# Antibody substitutions against a Nematocida PPPDE domain-containing protein

The target, a PPPDE domain-containing protein from Nematocida: MASVQLWVYNIGNDAALEMIRAALGVKIEGIWHTSLYVYEKEYYFMSGIRKDLPGTSPFGAPVKKIDLGDTEVTEKEFAEYLEVINDLYTEGTYHIIRHNCNHFTNEISLRLVNKQVPAYIMDVAKLFEDTPFEVFLSGITPGIQ

The starting antibody Fv: VH: EVKLEESGGGLVQPGGSMKLSCAASGFSSLLPQVDWVRQSPEKGLEWVAEIFIFLGLSAIHYAESVKGRFTVSRDDSKSSVYLQMNSLRAEDTGIYYCSGLFARYWGQGTLVTVSA VL: QVVLTQSPGIMSASPGEKVTITCSASSSVKFMYWFQQKPGTSPKLWIYSASKLASGVPARFRGSGSGTSYSLTISRMEAEDAATYYCQQLGSYPYTFGGGTKLEIK

Predicted structure:
């Protein structure tokens, strides 16, 4: 049994949050990146699937760590699973709205503990659908967090 | 309250150059999205250019009619966006507006007249 | 680029009349804005995302449509609604405008 935690990072800034409020009429508390902590490693999607020492990613310190429970999946079994899904999570497949870091974290959370990433995290990207943000974001080079 | 003010318009000869400014006030940081839009009796409203900055990402786009002649820039320390206009033509004559946050704020406009 | 054709170019309406202004796109667009402009003033955002009213816009205004066909409707014309109305698409660069519809009060 291995403990699984969701680590939450705020990548928003005051200008971005004010722009969302003014342009879309929505007040949000942050723009979120997530990773999973399990097997004493941090797993996340950035230009491909990453497996790093905890706290070494470029996103600074997490603002929240959420206990998701324990998994019976072994580290070896999880590594085999990541190889199976590797082609789904590449630099070329990344999409800031429809296939981002939180979509990866959501998928591996379901695999390990059958739990979804909280809706308030996943729903931020949905705010940009059917807005001029979508046009801007779709024209940007992939790999920006 | 956000306010935008254009400046720098006036009379210029064909082939000349002019720099327009759009100063923003009342926003806690520089406006991340600004358009330049011009208006003339012949063509009505015409989108000219956009500068858009969000989460460290940026893009600048131009209308085909001004590409290679006009350049958008910004100076965060002055809360300002600029439109450098080179190789001006008679058809560039019009009132130039800056507009921000997806057209929620507009300046009063500045008149550019390109005439011999 | 997407060409927007507004219809009619000019129209008159009596107070209390229902008014409909249309904007047709040469290809499908996702985002349509409408602007009101009175002589000697800057355009004002009136309707965004096809159907959402901008701040301070009276409830008698309604936006509708999708794809290539959009409209602005005034349920009951008032004298203050006399203005020129422009559509603009924000679905792809360049962000083209329609030619405008001048709405006059009778």
């Amino acid at each position: 049994m291995a403990s699984v935690q969701l680590w939450v990072y705020n990548i928003g800034n005051d200008a971005a949050l004010e722009m969302i409020r003014a342009a879309l009429g929505v007040k949000i508390e942050g723009i979120w990146h997530t990773s999973l902590y399990v097997y004493e490693k941090e797993y996340y999607f950035m230009s491909g699937i990453r497996k790093d020492l905890p706290g070494t990613s470029p996103f600074g310190a997490p603002v929240k760590k959420i206990d998701l429970g324990d998994t019976e999946v072994t580290e070896k079994e999880f590594a085999e699973y990541l190889e199976v899904i590797n082609d789904l999570y590449t630099e070329g497949t990344y999409h800031i709205i429809r296939h981002n870091c939180n979509h990866f974290t959501n998928e591996i959370s379901l695999r390990l503990v059958n739990k979804q990433v909280p809706a308030y995290i996943m729903d931020v990207a949905k705010l940009f659908e059917d807005t001029p943000f979508e046009v801007f974001l779709s024209g940007i080079t992939p790999g920006i967090q | 309250e956000v306010k935008l003010e254009e400046s720098g318009g006036g009379l210029v000869q064909p082939g000349g150059s002019m720099k327009l400014s759009c100063a923003a006030s009342g926003f806690s940081s520089l406006l991340p999205q600004v358009d330049w839009v011009r208006q003339s009796p012949e063509k009505g409203l015409e989108w000219v250019a956009e500068i858009f900055i969000f989460l460290g990402l940026s893009a600048i786009h131009y209308a085909e009619s001004v590409k290679g002649r006009f350049t958008v820039s910004r100076d965060d320390s002055k809360s300002s966006v600029y439109l450098q206009m080179n190789s001006l033509r008679a058809e560039d004559t019009g009132i130039y507006y800056c507009s921000g946050l997806f057209a929620r704020y507009w300046g009063q406009g500045t008149l550019v007249t390109v005439s011999a | 680029q997407v060409v927007l054709t507004q219809s009619p170019g000019i129209m008159s309406a009596s107070p209390g009349e229902k008014v409909t202004i249309t904007c047709s796109a040469s290809s499908s667009v996702k985002f349509m804005y409408w602007f009101q402009q009175k002589p000697g003033t800057s355009p004002k955002l009136w309707i965004y995302s096809a159907s959402k009213l901008a701040s301070g816009v009276p409830a008698r205004f309604r936006g509708s449509g999708s794809g290539t066909s959009y409209s602005l409707t005034i349920s009951r014309m008032e004298a203050e609604d006399a203005a020129t109305y422009y559509c603009q698409q924000l679905g792809s660069y360049p962000y083209t405008f329609g030619g405008g519809t001048k709405l006059e009060i009778k």

The site is largely nonpolar. It spans the target's helical residues from A15 to L24 and from F128 to L137, along with loop residues such as I31, D130 and I140. Numbering is sequential along each chain, not by an antibody scheme.

All structures here are predicted, and every binding outcome is computed from them rather than measured.

## Design 1

Q: Is predicted binding impaired by heavy-chain L55Y/S58D?

A: Yes, severely. In CDR-H2, L55 rests against the target's A16 and I31, while S58 only grazes F136 and I140. The variant cannot be placed reliably on the target. A bulky tyrosine or a charge beside nonpolar surface could be responsible, and the starting design stays.

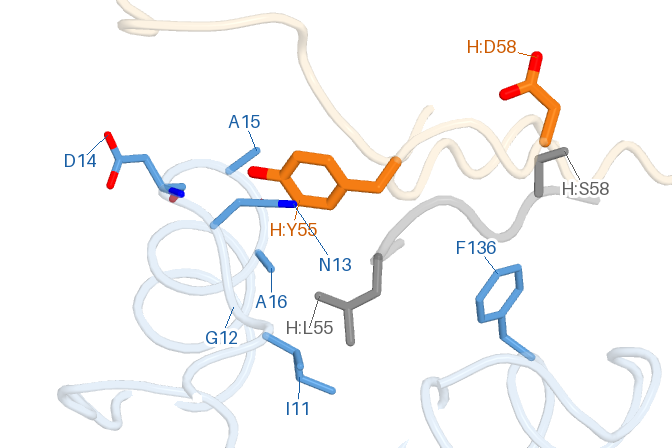
Heavy-chain L55Y/S58D laid onto the earlier pose, with old side chains in gray, new ones in orange and target residues, including A16 and F136, in blue. Dashes in these pictures mark polar contacts in a single prediction; only those that persist from model to model count as bonds in the text.

## Design 2

Q: Does heavy-chain F54I enhance predicted binding?

A: No, it greatly reduces it. F54, in CDR-H2, nestles among the target's A16, M19, I20, F128, F133 and F136. With isoleucine, no convincing complex emerges. Being hydrophobic is apparently not enough: the shorter, branched side chain probably cannot fill the space as the flat ring does.

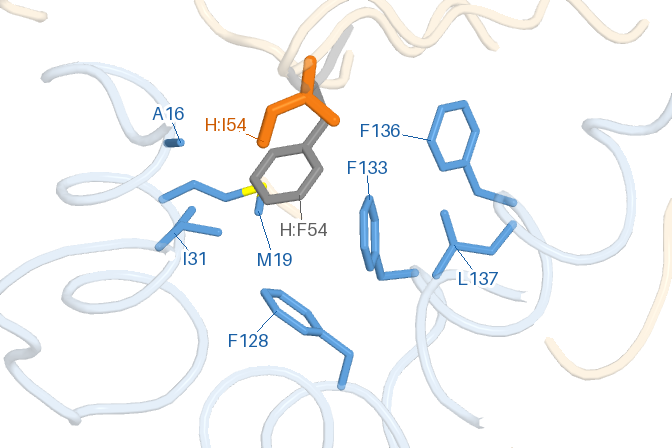
Heavy-chain F54I with the target's M19, F128, F133 and F136.

## Design 3

Q: Is heavy-chain L55F/light-chain Y33V bad news for predicted binding?

A: Yes, very bad news. Heavy-chain L55 meets the target's A16 and I31, and light-chain Y33, in CDR-L1, brushes P132. The variant's placement is again uncertain. Both designs with a ring at heavy-chain 55 fare poorly, which suggests limited room, though each carries a second substitution.

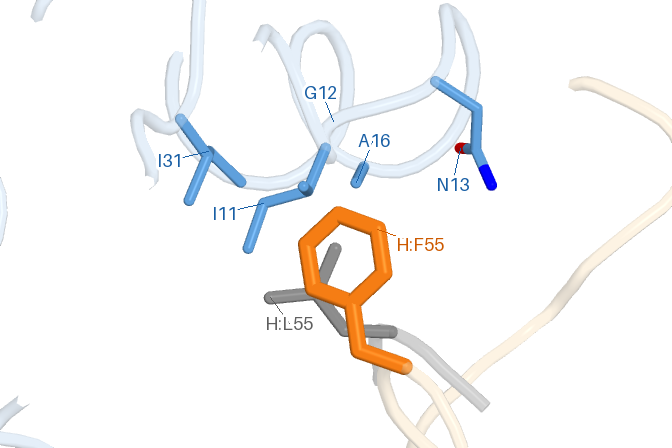
Heavy-chain L55F with the target's I11, A16 and I31.

## Design 4

Q: Does light-chain L90F weaken binding in the model?

A: No, it looks unaffected. Leucine and phenylalanine both lean on the target's P132 from CDR-L3, and light-chain F31 now reaches that proline too. Either side chain seems to cover it adequately. The starting design remains the best design so far.

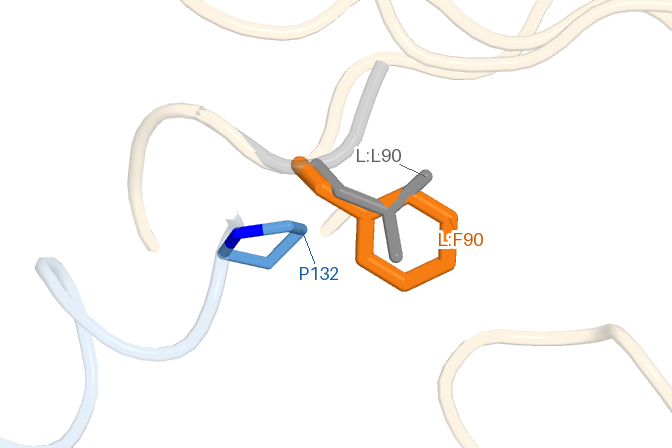
Light-chain L90F with the target's P132.

## Design 5

Q: If I introduce heavy-chain L57F/light-chain F31A, does predicted binding go down?

A: No, it goes up. In CDR-H2, F57 keeps leucine's contacts with the target's F136 and I140 and extends to I144. In CDR-L1, alanine gives up the ring's packing on D130, T131 and V135 and only skims D130, which light-chain K30 now presses against. Added nonpolar contact or reduced crowding might explain the gain. Both substitutions are carried forward.

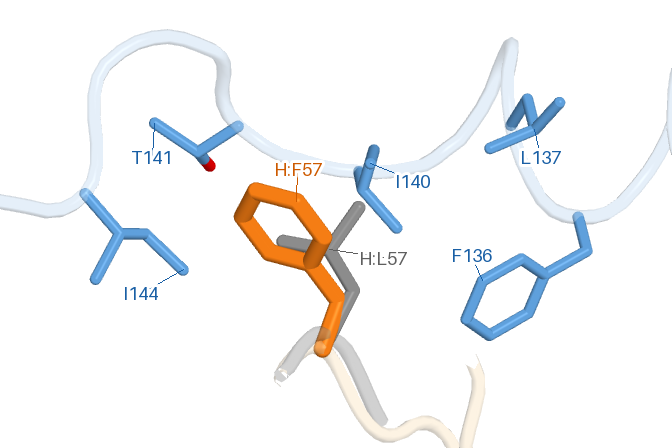
Heavy-chain L57F with the target's F136, I140 and I144.

## Design 6

Q: Against the best design so far, is heavy-chain F54Y/light-chain G91L predicted to be better, worse or tied?

A: Much worse. Y54 reaches the target's I31 but loses I20 and F128, perhaps because its hydroxyl is unwelcome in nonpolar surroundings. Light-chain G91, in CDR-L3, hardly meets V135, whereas leucine lies against D130, T131, P132 and V135. Heavy-chain S28 also gains a backbone hydrogen bond to the target's E18. These additions do not rescue the design, and either substitution could be at fault.

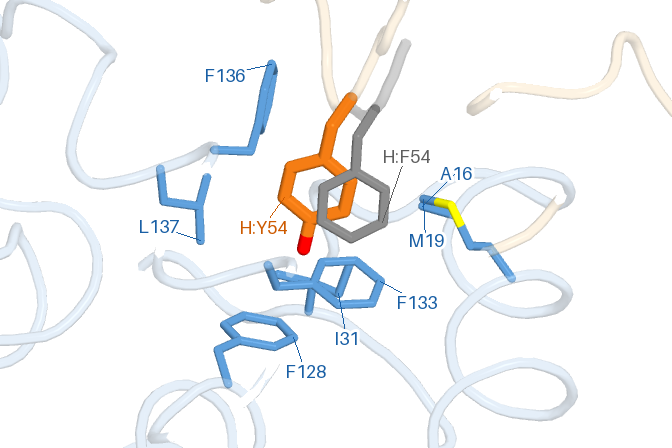
Heavy-chain F54Y with the target's M19, I31, F128 and F133.

## Design 7

Q: Is modelled binding impaired by heavy-chain F54I/F102E?

A: Yes, heavily. F54 sits among the target's nonpolar helical residues, and F102, in CDR-H3, bridges M19, A23, P132 and F133. The variant has no dependable pose. Glutamate seems ill suited to that surface, but F54I alone already gives this result, so the cost of F102E is unknown.

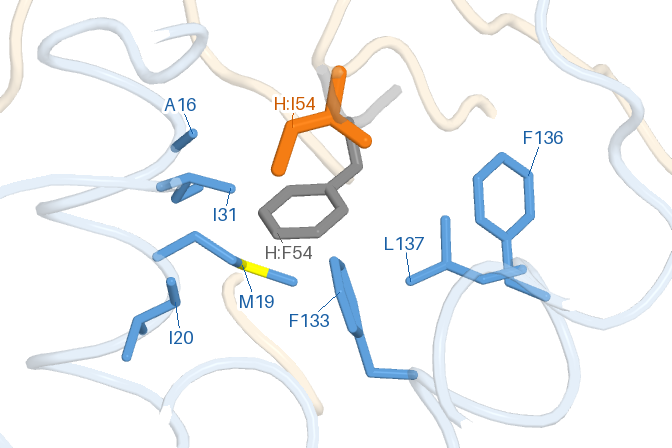
Heavy-chain F54I with the target's M19, I20, F133 and F136.

## Design 8

Q: Does heavy-chain P32E enhance computed binding?

A: Yes, it does. In CDR-H1, proline touches the target's M19, while glutamate reaches both A15 and M19, and heavy-chain Q33 eases off M19. No salt bridge appears, so charge is not an obvious explanation. Removing proline's backbone constraint may let the loop settle better. This becomes the best design so far.

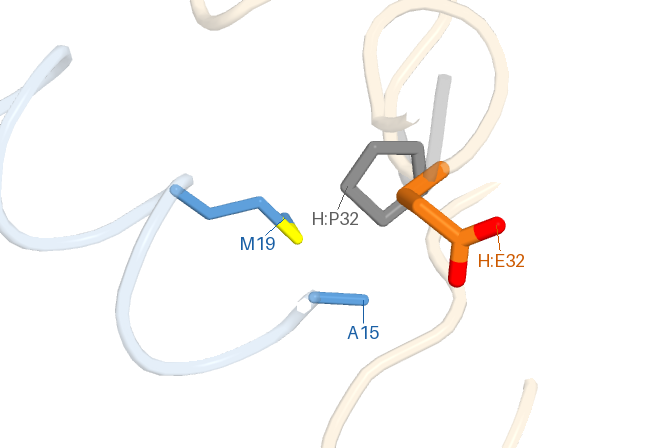
Heavy-chain P32E with the target's A15 and M19.

## Design 9

Q: Would heavy-chain F57L/light-chain A31F be bad news for predicted binding?

A: It is neither good nor bad. Heavy-chain 57 contacts the target's F136 and I140 with either residue, and light-chain F31 replaces a glancing touch on D130 with packing on T131 and P132. This reverses design 5, whose advantage is no longer evident with heavy-chain E32 present. Design 8 stays.

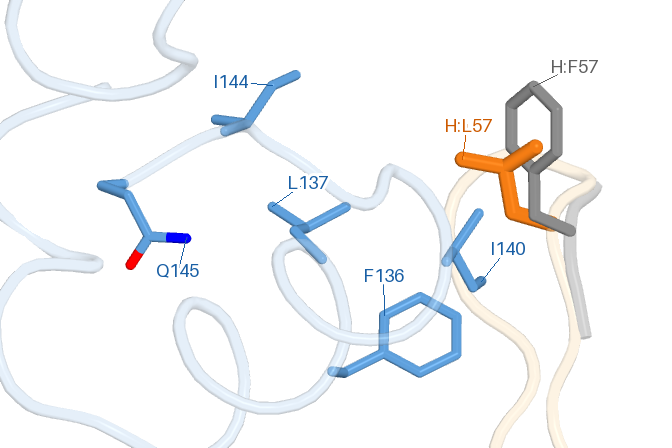
Heavy-chain F57L with the target's F136, I140 and I144.

## Design 10

Q: Does heavy-chain I53L/F102A weaken predicted binding?

A: Yes, sharply. Position 53, in CDR-H2, only grazes the target's M19 before and after. A102 keeps A23 but loses M19, P132 and F133, although heavy-chain Q33 returns to M19. Losing the ring that spans both helical stretches is the likelier cause, but I53L may contribute.

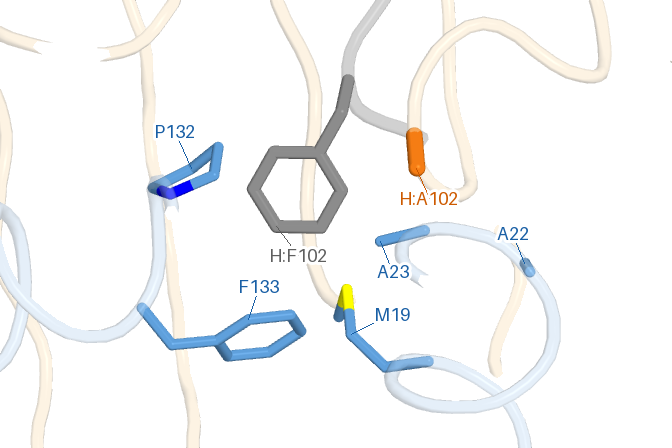
Heavy-chain F102A with the target's M19, A23, P132 and F133.

## Design 11

Q: With heavy-chain Q33N/F57L, is binding expected to go down?

A: No, it holds steady. Glutamine and asparagine at 33, in CDR-H1, both just brush the target's M19. L57 retains F136 and I140, and heavy-chain F52 picks up P132. Leucine again seems sufficient at 57, and design 8 remains the best design so far.

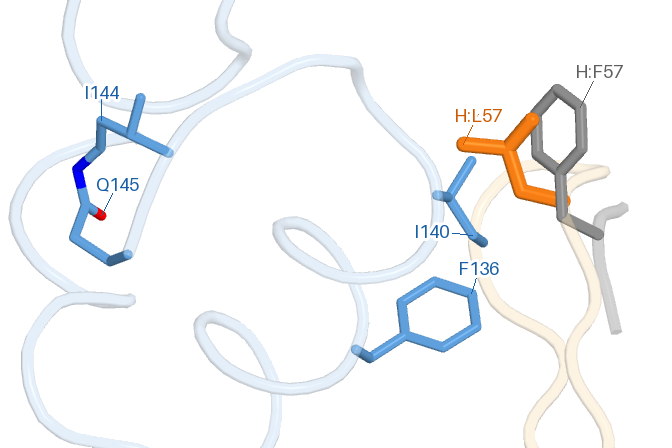
Heavy-chain F57L with the target's F136, I140 and Q145.

## Design 12

Q: Is the prediction for heavy-chain F54W/light-chain A31R better, worse or a tie?

A: Worse. W54 keeps phenylalanine's contacts, adds the target's I31 and hydrogen-bonds to the backbone of A16. Light-chain R31 goes beyond alanine's faint touch, bonding to the backbone of D130 and lying along D130, T131 and P132. Light-chain L90, however, loses P132. The larger side chains may strain the fit despite their extra contacts, though their effects cannot be separated.

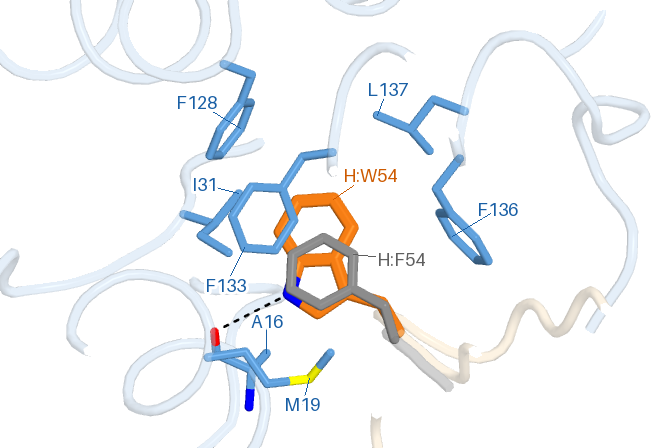
Heavy-chain F54W with the target's A16, I31, F128 and F133.

## Design 13

Q: Is predicted binding impaired by heavy-chain E32Y/F57L?

A: Not at all; it is enhanced. Y32 gives up glutamate's contacts with the target's A15 and M19 and finds no lasting partner, while L57 keeps F136 and I140.

The pose shifts. Heavy-chain F27 moves from the target's E18 to M19, and heavy-chain S28 hydrogen-bonds to N13 and rests on A15. Heavy-chain F52 leaves M19, and F54 leaves A16. Since designs 9 and 11 tie with F57L, tyrosine may be acting indirectly by reshaping CDR-H1, though it is not tested alone. Both substitutions are carried forward.

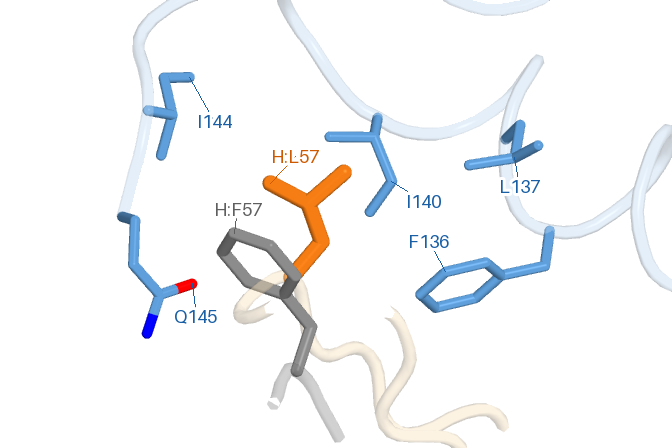
Heavy-chain F57L with the target's F136, L137 and I140.

## Design 14

Q: Does light-chain Y95V enhance binding in the model?

A: No, it reduces it. Y95, in CDR-L3, lies against the target's V135, which valine seems too short to reach. Heavy-chain L57 also loses I140 and light-chain Y48 loses G25, so the tyrosine may help steady the wider interface. Design 13 stays.

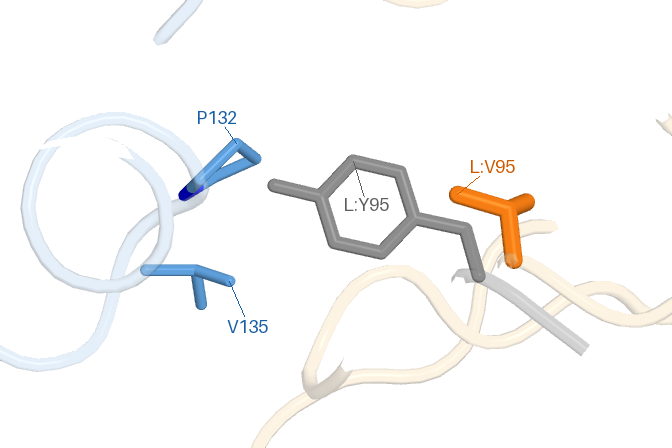
Light-chain Y95V with the target's P132 and V135.

## Design 15

Q: Is light-chain L90I bad news for predicted binding?

A: Yes, it is. Both residues meet the target's P132, so the contacts do not explain the drop. Isoleucine branches next to the backbone, unlike leucine and the tolerated phenylalanine, and may fit CDR-L3 less comfortably.

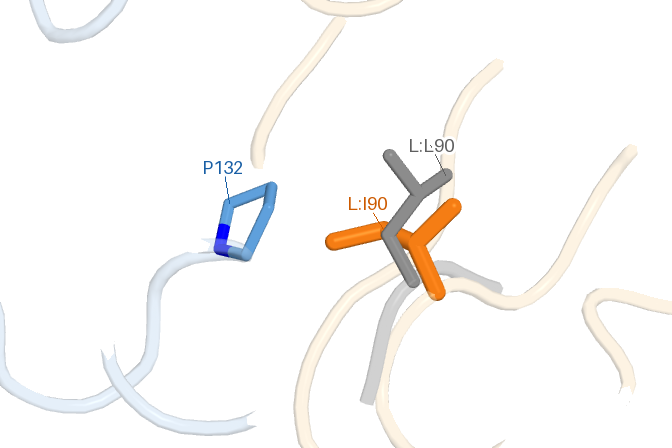
Light-chain L90I with the target's P132.

## The best design overall

Design 13 is the best overall, with a confidently modelled interface and far better predicted binding than the start. Its net substitutions are heavy-chain P32Y and light-chain F31A.

Its sequence: VH: EVKLEESGGGLVQPGGSMKLSCAASGFSSLLYQVDWVRQSPEKGLEWVAEIFIFLGLSAIHYAESVKGRFTVSRDDSKSSVYLQMNSLRAEDTGIYYCSGLFARYWGQGTLVTVSA VL: QVVLTQSPGIMSASPGEKVTITCSASSSVKAMYWFQQKPGTSPKLWIYSASKLASGVPARFRGSGSGTSYSLTISRMEAEDAATYYCQQLGSYPYTFGGGTKLEIK

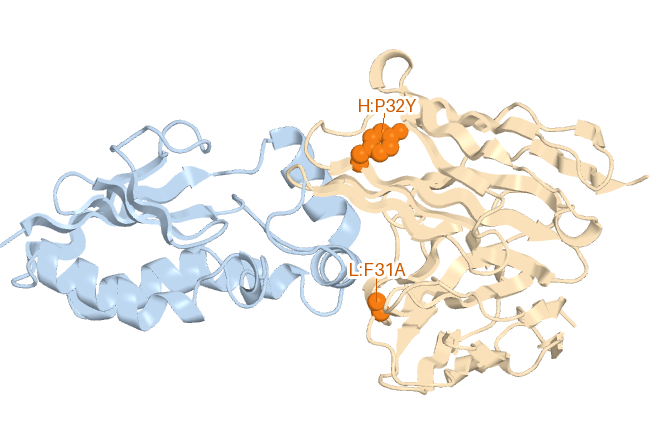
The whole final complex, with the target in pale blue, the binder in pale orange and side chains that differ from the start as orange spheres.

## What this target wants

The predictions favor a hydrophobic center, with heavy-chain F54 among the target's I20, I31, F128, F133 and F136, and heavy-chain F102 across A23, P132 and F133. Around it, they favor leucine at heavy-chain 55 and leucine or phenylalanine at heavy-chain 57. Light-chain 90 takes leucine or phenylalanine against P132, and light-chain 95 prefers tyrosine against V135.

Untested polar contacts line the edge: heavy-chain S28 with the target's N13, heavy-chain R104 with the backbone of A22 and A23, and light-chain K30 with D130. At heavy-chain 32, the best design carries tyrosine in place of proline, even without steady target contact.

The predictions argue against isoleucine at heavy-chain 54 or light-chain 90, and valine at light-chain 95. On the evidence of paired substitutions only, they also discourage tyrosine or tryptophan at heavy-chain 54, rings at heavy-chain 55 and removal of the ring at heavy-chain 102.